# Designing a minibinder against bacterial peptidyl-tRNA hydrolase

This site on bacterial peptidyl-tRNA hydrolase poses a mixed chemical problem. Its largely helical surface combines small alanines, bulkier hydrophobic side chains and charges of both signs. A binder has to cover the nonpolar parts closely without crowding them, while compensating any charged group it shields from water.

The target sequence is: MDVETHDSTPGVKQVIIVNNALKLPKGKLAAQVAHAAVAAFLEADEPVQRDWLADGMPKIVLKADDEEKLLALEALAQAQAIPAYLVADAGKTVLAEGTITCLGLGPAVEDALDALTGDLKLL

The starting minibinder, 86 residues long, is: DEESESKAEILRIVLNVLADNVKDLRKALKEGKEGDREYIEDEALIKKYEIEFTLEAARKYGSEELVEDFKDLLKEIKELLAEFNQ

Predicted starting complex, target first:
């Protein structure tokens, strides 16, 4: 009676969250976002990687007020086995070494990411 | 080994998606309105860095051919970006 029980896989996306307190110039910001995206992607399970690539690498860039929010989100994502990669600035000065610039989350199921990041605004 | 071959296959798919993205950006620049230039530049800059970081992974897991293909794509996106500095 039931003809087809398999639906399309749930949507998969990536969310990159920028530490907006740092006010990074555009070029630095782009490098940090790209780093977080690639590094988090490489940590994902292959089936999730394939789904995300088939969807065209969808990502959303959000902002957080400070690095404490990024650290809290990383911990929550890890608790749910969602890929999470913190980017720390090894930058131009030793004094800035270790400064958290952004967090890459996913690829992962959209609903799980929305639950973690739904209170954040687009960059 | 199998894990390295699987990662290389995934990176080839990444290359193909990034290459399509670069083609789309170049088409948008050629056909786009002046108001689109800032968006195109921002996207191109992110793509350049994505290609660079993914090339690093290709050096670990990919074939010499895959590495060369990423280098060619990196050259292409750098040429696109150069149009914004002239």
């Amino acid at each position: 009676m039931d003809v087809e029980t398999h639906d399309s896989t749930p949507g998969v996306k990536q969310v990159i969250i920028v530490n907006n307190a740092l006010k990074l110039p555009k070029g630095k910001l782009a490098a940090q976002v790209a780093h977080a995206a690639v590094a988090a992607f490489l940590e994902a399970d292959e089936p999730v990687q394939r789904d995300w690539l088939a969807d065209g690498m969808p990502k959303i860039v959000l902002k957080a007020d400070d690095e404490e929010k990024l650290l809290a989100l990383e911990a929550l994502a890890q608790a749910q086995a969602i890929p999470a990669y913190l980017v720390a600035d090894a930058g131009k000065t030793v004094l800035a070494e270790g400064t958290i610039t952004c967090l890459g989350l996913g690829p992962a199921v959209e609903d799980a990411l929305d639950a973690l990041t739904g209170d954040l605004k687009l960059l | 080994d199998e894990e390295s071959e699987s990662k290389a296959e995934i990176l080839r798919i990444v290359l193909n998606v990034l290459a399509d993205n670069v083609k789309d950006l170049r088409k948008a620049l050629k056909e786009g309105k002046e108001g689109d230039r800032e968006y195109i530049e921002d996207e191109a800059l992110i793509k350049k860095y994505e290609i660079e970081f993914t090339l690093e992974a290709a050096r670990k897991y990919g074939s010499e051919e895959l590495v060369e293909d990423f280098k060619d794509l990196l050259k292409e996106i750098k040429e696109l970006l150069a149009e914004f500095n002239q």

The binder meets the target with its first two helices. All structures and binding effects described here come from computation, and none has been measured. Each trial alters the running best, initially the starting design, and every change refers to a binder position.

Trial 1. Y49M replaces a tyrosine on the binder's second helix that lies against target Ala30 and Ala31. The change is predicted to impair binding severely and is dropped. The methionine keeps only the contact with target Ala31. Alanines offer little relief to grip, so a broad ring probably covers them better than a narrow, flexible chain.

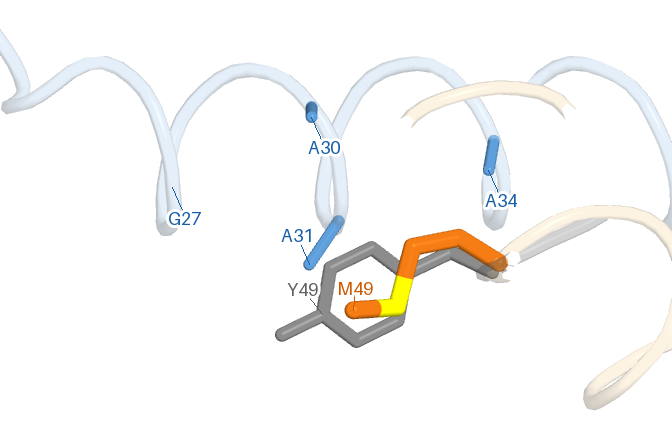
Y49M near target Ala30 and Ala31, with the old side chain in gray, the new one in orange and target residues in blue. Throughout, dashed lines are the polar contacts of just the one model drawn; a bond that most other predictions lack is treated as absent in the text.

Trial 2. L18M changes a first-helix leucine that rests on target Met57. Predicted affinity is higher, and this variant becomes the running best. Binder Met18 touches the same partner, while binder Lys47 is no longer close to the like-charged target Lys59. An unbranched chain may adapt better to the target's loop, and reduced repulsion may help, but the contacts do not settle the cause.

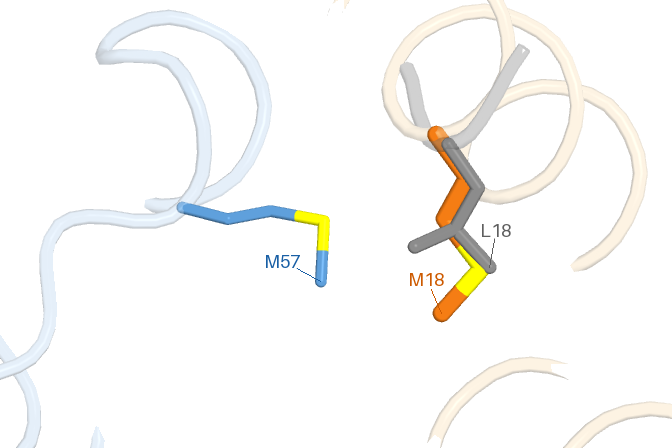
L18M beside target Met57.

Trial 3. F53Y adds a hydroxyl to a second-helix ring that contacts target Ala34, His35 and Val38. Predicted binding is essentially unchanged, so the binder keeps Phe53. Tyrosine meets the same residues, suggesting that the ring does the packing and the hydroxyl adds little.

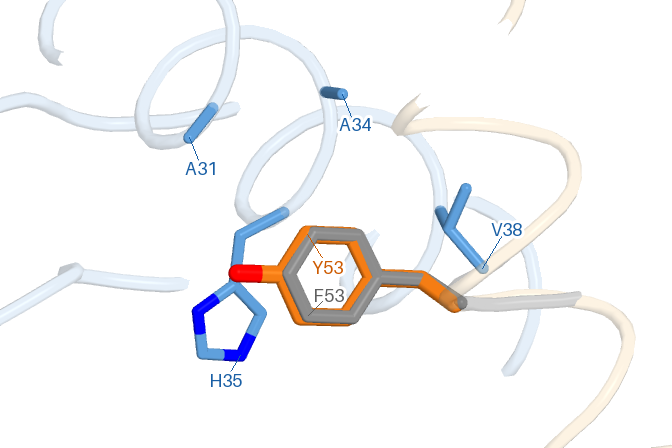
F53Y with target Ala34, His35 and Val38.

Trial 4. I10A/I13F/D42N alters both helices. Binder Ile10 sits against target Phe41, Glu46 and Arg50, binder Ile13 touches target Leu53, and binder Asp42 forms a salt bridge with target Lys26. The combination is computed to be strongly unfavorable and is discarded. The alanine only grazes target Gln49 and Leu53, the phenylalanine contacts target Leu53 and Ala54, and the asparagine loses the salt bridge. Binder Ser6 also loses its hydrogen bond to target Glu46. Lost packing at position 10 is a plausible cause, though the effects cannot be separated here.

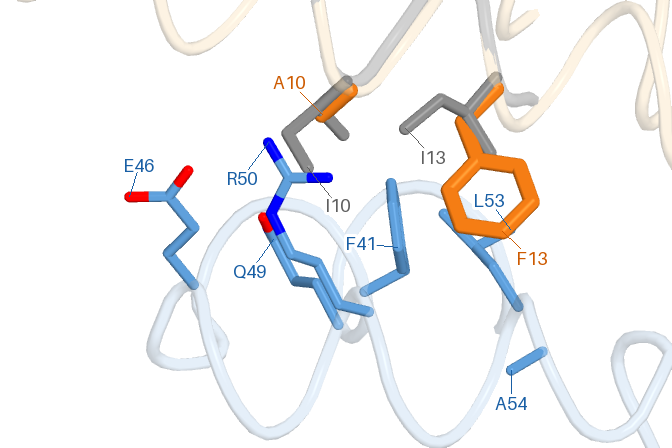
I10A and I13F among target Phe41, Glu46, Arg50, Leu53 and Ala54.

Trial 5. I13M replaces the binder isoleucine that leans on target Leu53. Predicted affinity stays about level, and the change is not kept. Methionine retains that contact and also reaches target Arg50. The extra packing may be offset by the cost of ordering a more flexible side chain.

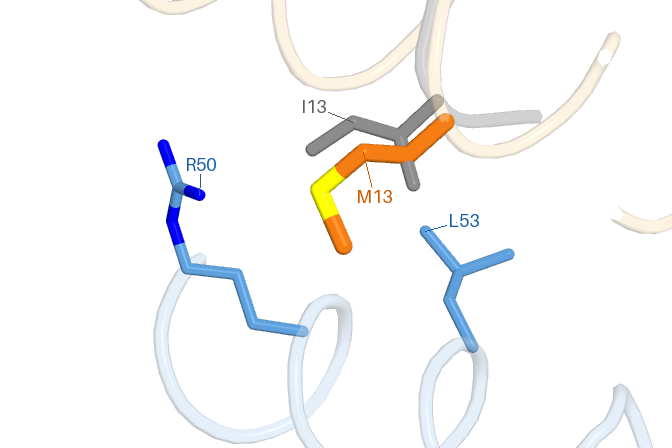
I13M next to target Arg50 and Leu53.

Trial 6. E50R reverses the charge of a second-helix glutamate that lies against target Ala34 and Val38 and forms a salt bridge with target Lys59. It is predicted to diminish binding sharply and is rejected. No reliable bound arrangement emerges, so the new contacts are unknown. A likely explanation is that the longer, positive arginine turns attraction to the target lysine into repulsion.

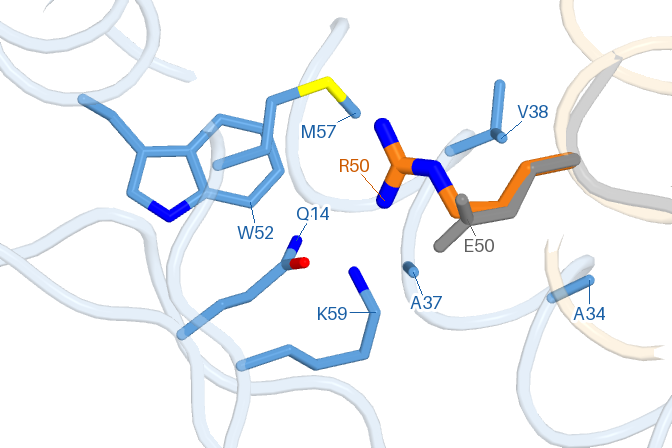
E50R laid onto the earlier design's pose, near target Ala34, Val38 and Lys59.

Trial 7. K7V/D42Q/E50Y changes binder Lys7, which just brushes target Leu42, along with binder Asp42 and Glu50, which pair with target Lys26 and Lys59 respectively. Predicted affinity is much lower, and the running best stands. The valine has no stable partner, the glutamine makes only glancing contacts, and the tyrosine lies against target Ala37, Val38 and Met57. Both salt bridges are gone, as is the packing of binder Leu45 on target Ala30. The new aromatic contacts apparently cannot repay these losses.

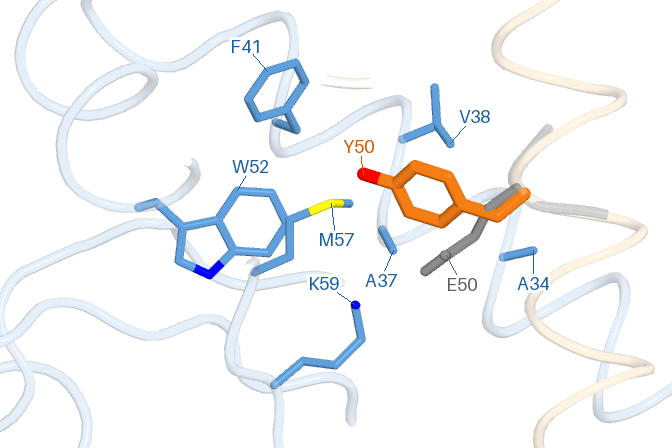
E50Y with target Ala37, Val38, Met57 and Lys59.

Trial 8. R59K exchanges one positive side chain for another at a second-helix position with no persistent target contact. The change is computed to be neutral and is not carried forward. Lysine likewise stays clear of the target, which probably explains why the swap matters so little.

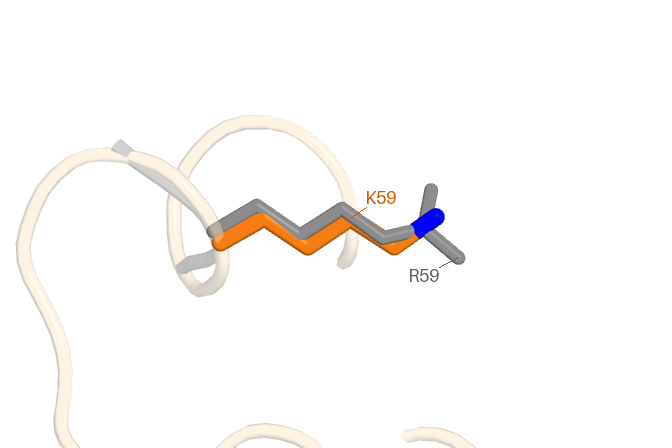
R59K, with no target residue close enough to be drawn.

Trial 9. I10F puts a ring in place of the binder isoleucine that meets target Phe41, Glu46 and Arg50. This is predicted to impair binding greatly, so isoleucine stays. The phenylalanine contacts target Phe41, Gln49, Arg50 and Leu53, but binder Ser6 loses its hydrogen bond to target Glu46, and binder Glu9 loses its salt bridge to target Arg50. Binder Lys47 also comes near target Lys59 again. The ring may shift the first helix, finding packing at the expense of neighboring polar interactions.

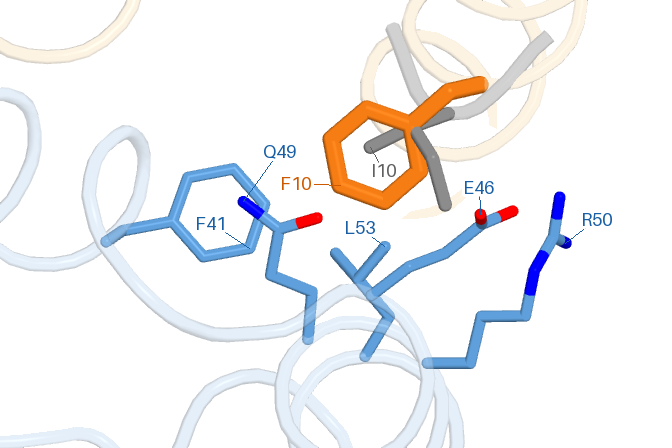
I10F among target Phe41, Glu46, Gln49, Arg50 and Leu53.

Trial 10. N21F/D42N/F53Y changes binder Asn21, which skims target Gly56 and Met57, binder Asp42, paired with target Lys26, and binder Phe53, set against target Ala34, His35 and Val38. Predicted affinity hardly moves, and none of the changes is adopted. The new phenylalanine finds no lasting contact, while the tyrosine preserves the old ring's partners. Binder Asn42 scarcely reaches target Lys26, and binder Glu38 loses its salt bridge to that lysine too. These charge pairs seem dispensable, perhaps because water competes well for them.

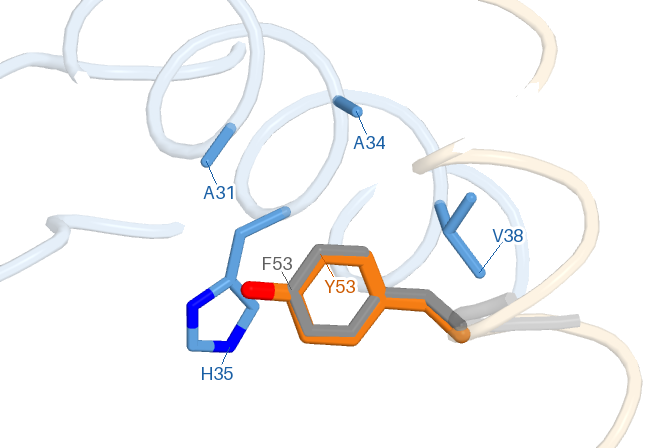
F53Y beside target Ala31, Ala34, His35 and Val38.

Trial 11. I10E/V14A/F53I replaces three hydrophobic binder residues. Ile10 contacts target Phe41, Glu46 and Arg50; Val14 contacts target Phe41 and Leu53; and Phe53 contacts target Ala34, His35 and Val38. The set is computed to be highly unfavorable and is dropped. The glutamate forms a salt bridge with target Arg50 but sits near the negative target Glu46. The alanine retains only a light touch on target Leu53, and the isoleucine keeps the ring's partners. Placing a charge at a packed position beside a like charge may be costly, although the other changes could contribute.

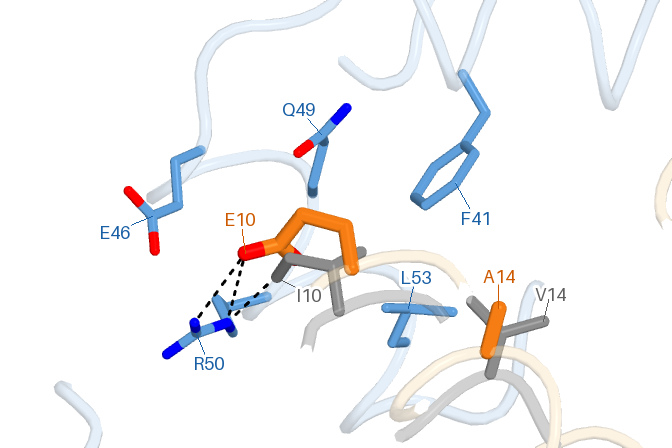
I10E and V14A near target Phe41, Glu46, Arg50 and Leu53.

Trial 12. L45I/K47Q/E50Q acts on the binder's second helix, where Leu45 rests on target Ala30, Lys47 grazes target Met57, and Glu50 pairs with target Lys59. Together the changes are predicted to diminish binding markedly, and they are set aside. The isoleucine has little contact with target Ala30, and binder Gln47 has no steady partner. Binder Gln50 still lies against target Ala34 and Val38, but offers target Lys59 a hydrogen bond in place of a salt bridge. Since glutamine nearly matches glutamate in shape, the missing charge is a reasonable suspect, alongside looser packing at position 45.

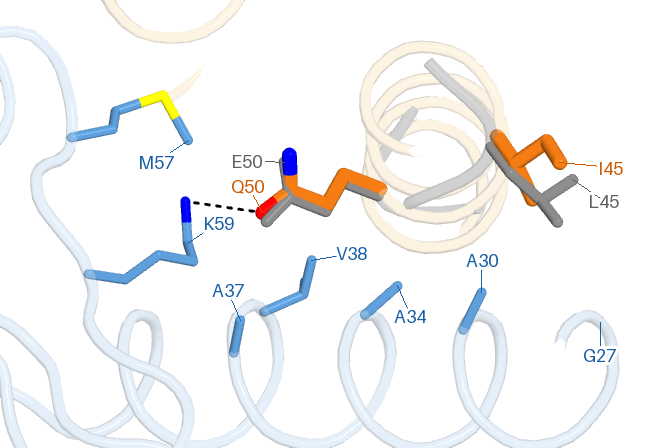
E50Q and L45I with target Ala30, Ala34, Val38 and Lys59.

Trial 13. S6Q/I10W/M18I acts on the binder's first helix. There Ser6 hydrogen-bonds to target Glu46, Ile10 fits against target Phe41, Glu46 and Arg50, and binder Met18 touches target Met57. Predicted affinity is far lower, leaving the running best in place. The variant cannot be placed on the target with confidence, so there are no contacts to interpret. Tryptophan may be too bulky, as phenylalanine seems to be in trial 9, but it is not tested alone.

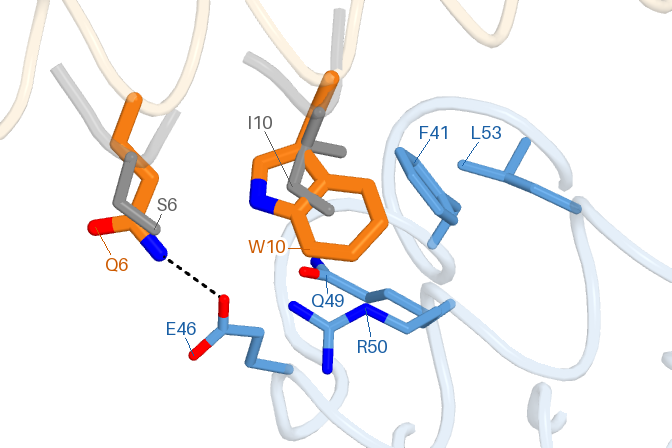
I10W and S6Q with target Phe41, Glu46 and Arg50.

Trial 14. I46M/Y49A/E50L changes binder residues facing the alanine-rich target helix. Ile46 meets target Ala30 and Val33; Tyr49 covers target Ala30 and Ala31; and Glu50 contacts target Ala34, Val38 and Lys59. The result is computed to be very unfavorable and is not kept. Methionine preserves the isoleucine's contacts, but alanine hardly reaches the target, and leucine packs only against target Ala34, with no salt bridge. Binder Leu45 also slips off target Ala30. Losing both the ring and the charge probably hurts, in line with trials 1 and 6.

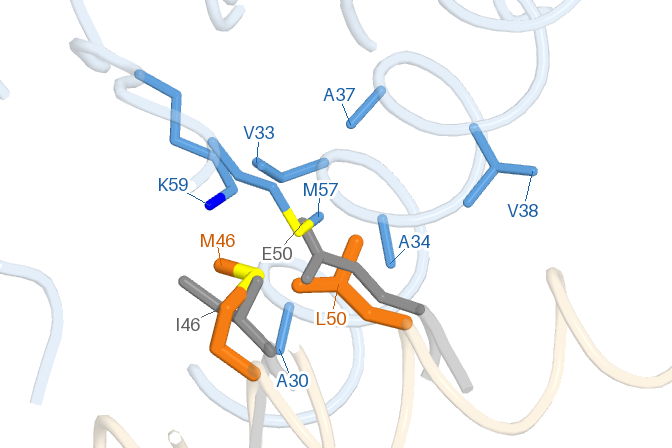
E50L and I46M near target Ala30, Val33, Ala34 and Lys59.

Trial 15. I13M/V14A/D42N changes binder Ile13, which touches target Leu53, binder Val14, which touches target Phe41 and Leu53, and binder Asp42, which pairs with target Lys26. The combination is predicted to boost binding and becomes the running best, with L18M retained. The methionine spans target Arg50, Leu53 and Ala54, and the alanine sits against target Leu53. The asparagine only brushes target Lys26, which now pairs with binder Glu41 instead of binder Glu38 and Asp42. A smaller residue at position 14 may let the neighboring methionine settle closer. However, I13M alone is neutral in trial 5 and the other changes are not isolated, so the credit belongs to the combination.

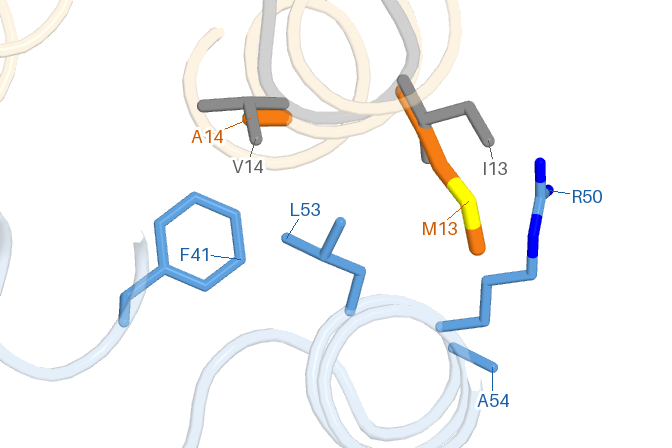
I13M and V14A among target Phe41, Arg50, Leu53 and Ala54.

Trial 16. F53Y is applied to the new running best, where binder Phe53 still contacts target Ala34, His35 and Val38. Computed binding is about the same, and phenylalanine remains. Tyrosine again keeps those partners, which supports the idea that either ring serves here.

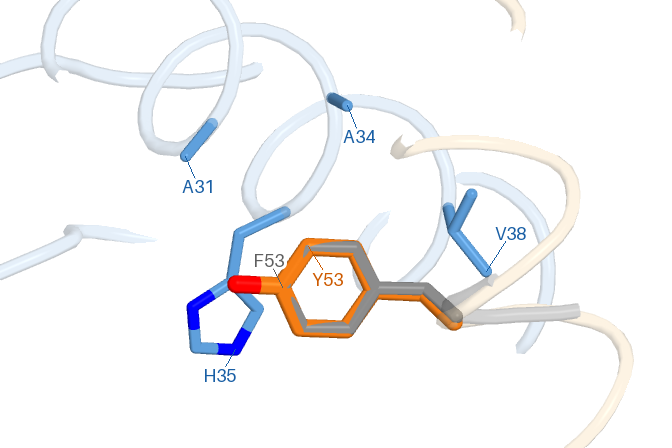
F53Y against target Ala34, His35 and Val38.

Trial 17. I46V trims one carbon from the binder isoleucine that meets target Ala30 and Val33. There is no appreciable shift in predicted affinity, and isoleucine is retained. Valine keeps the contact with target Ala30 but no longer reaches target Val33, so that longer reach appears to contribute little.

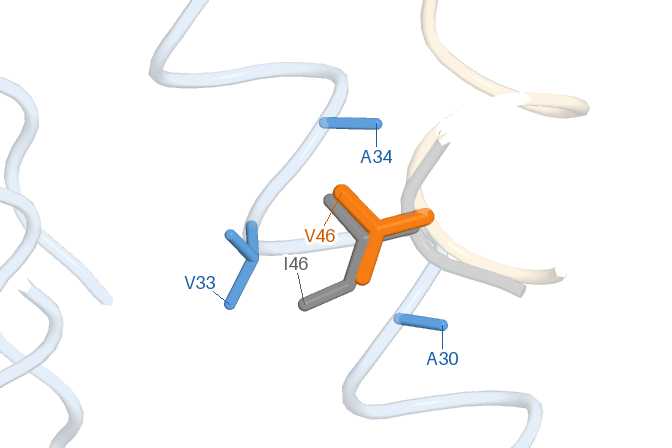
I46V beside target Ala30, Val33 and Ala34.

Trial 18. L11A/N21E/E50Q changes binder Leu11, in slight contact with target Leu42, binder Asn21, at the edge of target Gly56 and Met57, and binder Glu50, which meets target Ala34, Val38 and Lys59. The set is predicted to impair binding substantially and is discarded. The alanine has no stable contact, and the new glutamate remains peripheral. The glutamine keeps only target Val38, while binder Ala14 and Ile46 lose their packing on target Leu53 and Val33 respectively. As in trial 12, the lost salt bridge is a likely contributor.

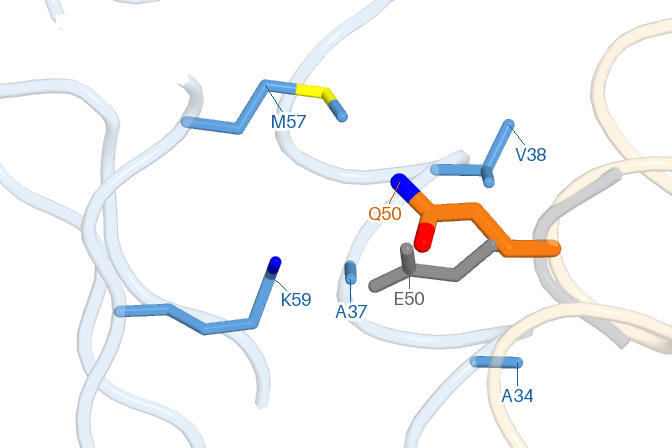
E50Q near target Ala34, Val38 and Lys59.

Trial 19. Y49F/E50Q/A57R changes binder Tyr49, lying over target Ala30 and Ala31, binder Glu50, paired with target Lys59, and binder Ala57, which just reaches target Leu42. Predicted affinity is much lower, and the running best is unchanged. Phenylalanine preserves the tyrosine's contacts, arginine lies against target Leu42, and glutamine touches target Ala34 and Val38 without the salt bridge. Elsewhere, binder Ala14 loses its packing on target Leu53, and binder Lys47 approaches target Lys59. Every variant lacking binder Glu50 fares poorly, which points to its charge, although E50Q is never tested alone.

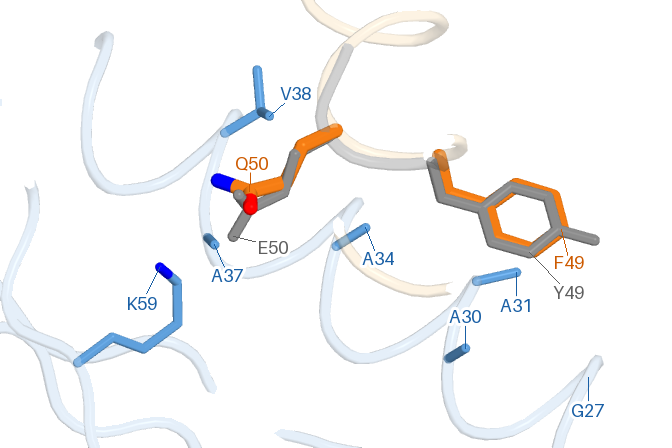
E50Q and Y49F with target Ala30, Ala31, Ala34, Val38 and Lys59.

The best design overall comes from trial 15 and carries I13M/V14A/L18M/D42N. Its predicted affinity is higher than that of the starting design, and its interface is modelled with confidence.

Its sequence is: DEESESKAEILRMALNVMADNVKDLRKALKEGKEGDREYIENEALIKKYEIEFTLEAARKYGSEELVEDFKDLLKEIKELLAEFNQ

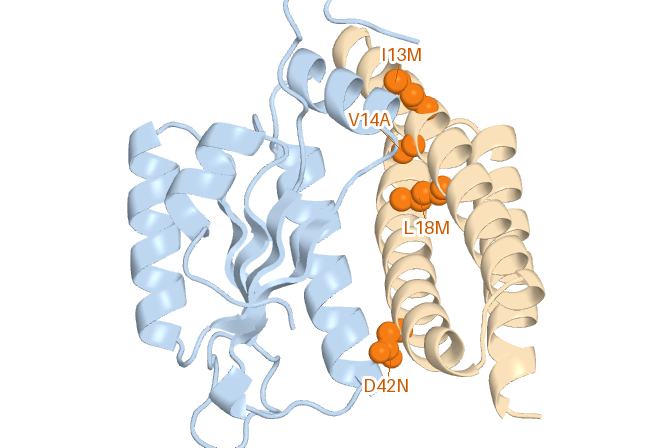
The whole final complex, with the target in pale blue, the binder in pale orange and side chains that differ from the start as orange spheres.

On the binder's second helix, the predictions favor a glutamate at position 50 that can lie across target Ala34 and Val38 and pair with target Lys59. They also favor tyrosine at position 49, probably for the ring covering target Ala30 and Ala31. Position 53 accepts phenylalanine or tyrosine, and position 46 accepts isoleucine or valine. A negative charge at position 42, facing target Lys26, appears optional.

On the first helix, they favor a medium-sized hydrophobic residue, isoleucine, at position 10, leaving binder Ser6 and Glu9 able to reach target Glu46 and Arg50. Methionine suits position 18, against target Met57. Binder Met13 and Ala14 are favored around target Leu53 as part of a set with binder Asn42. The predictions argue against replacing binder Glu50, removing the ring at position 49 or putting an aromatic residue at position 10, and, less directly, against making position 10 small or charged.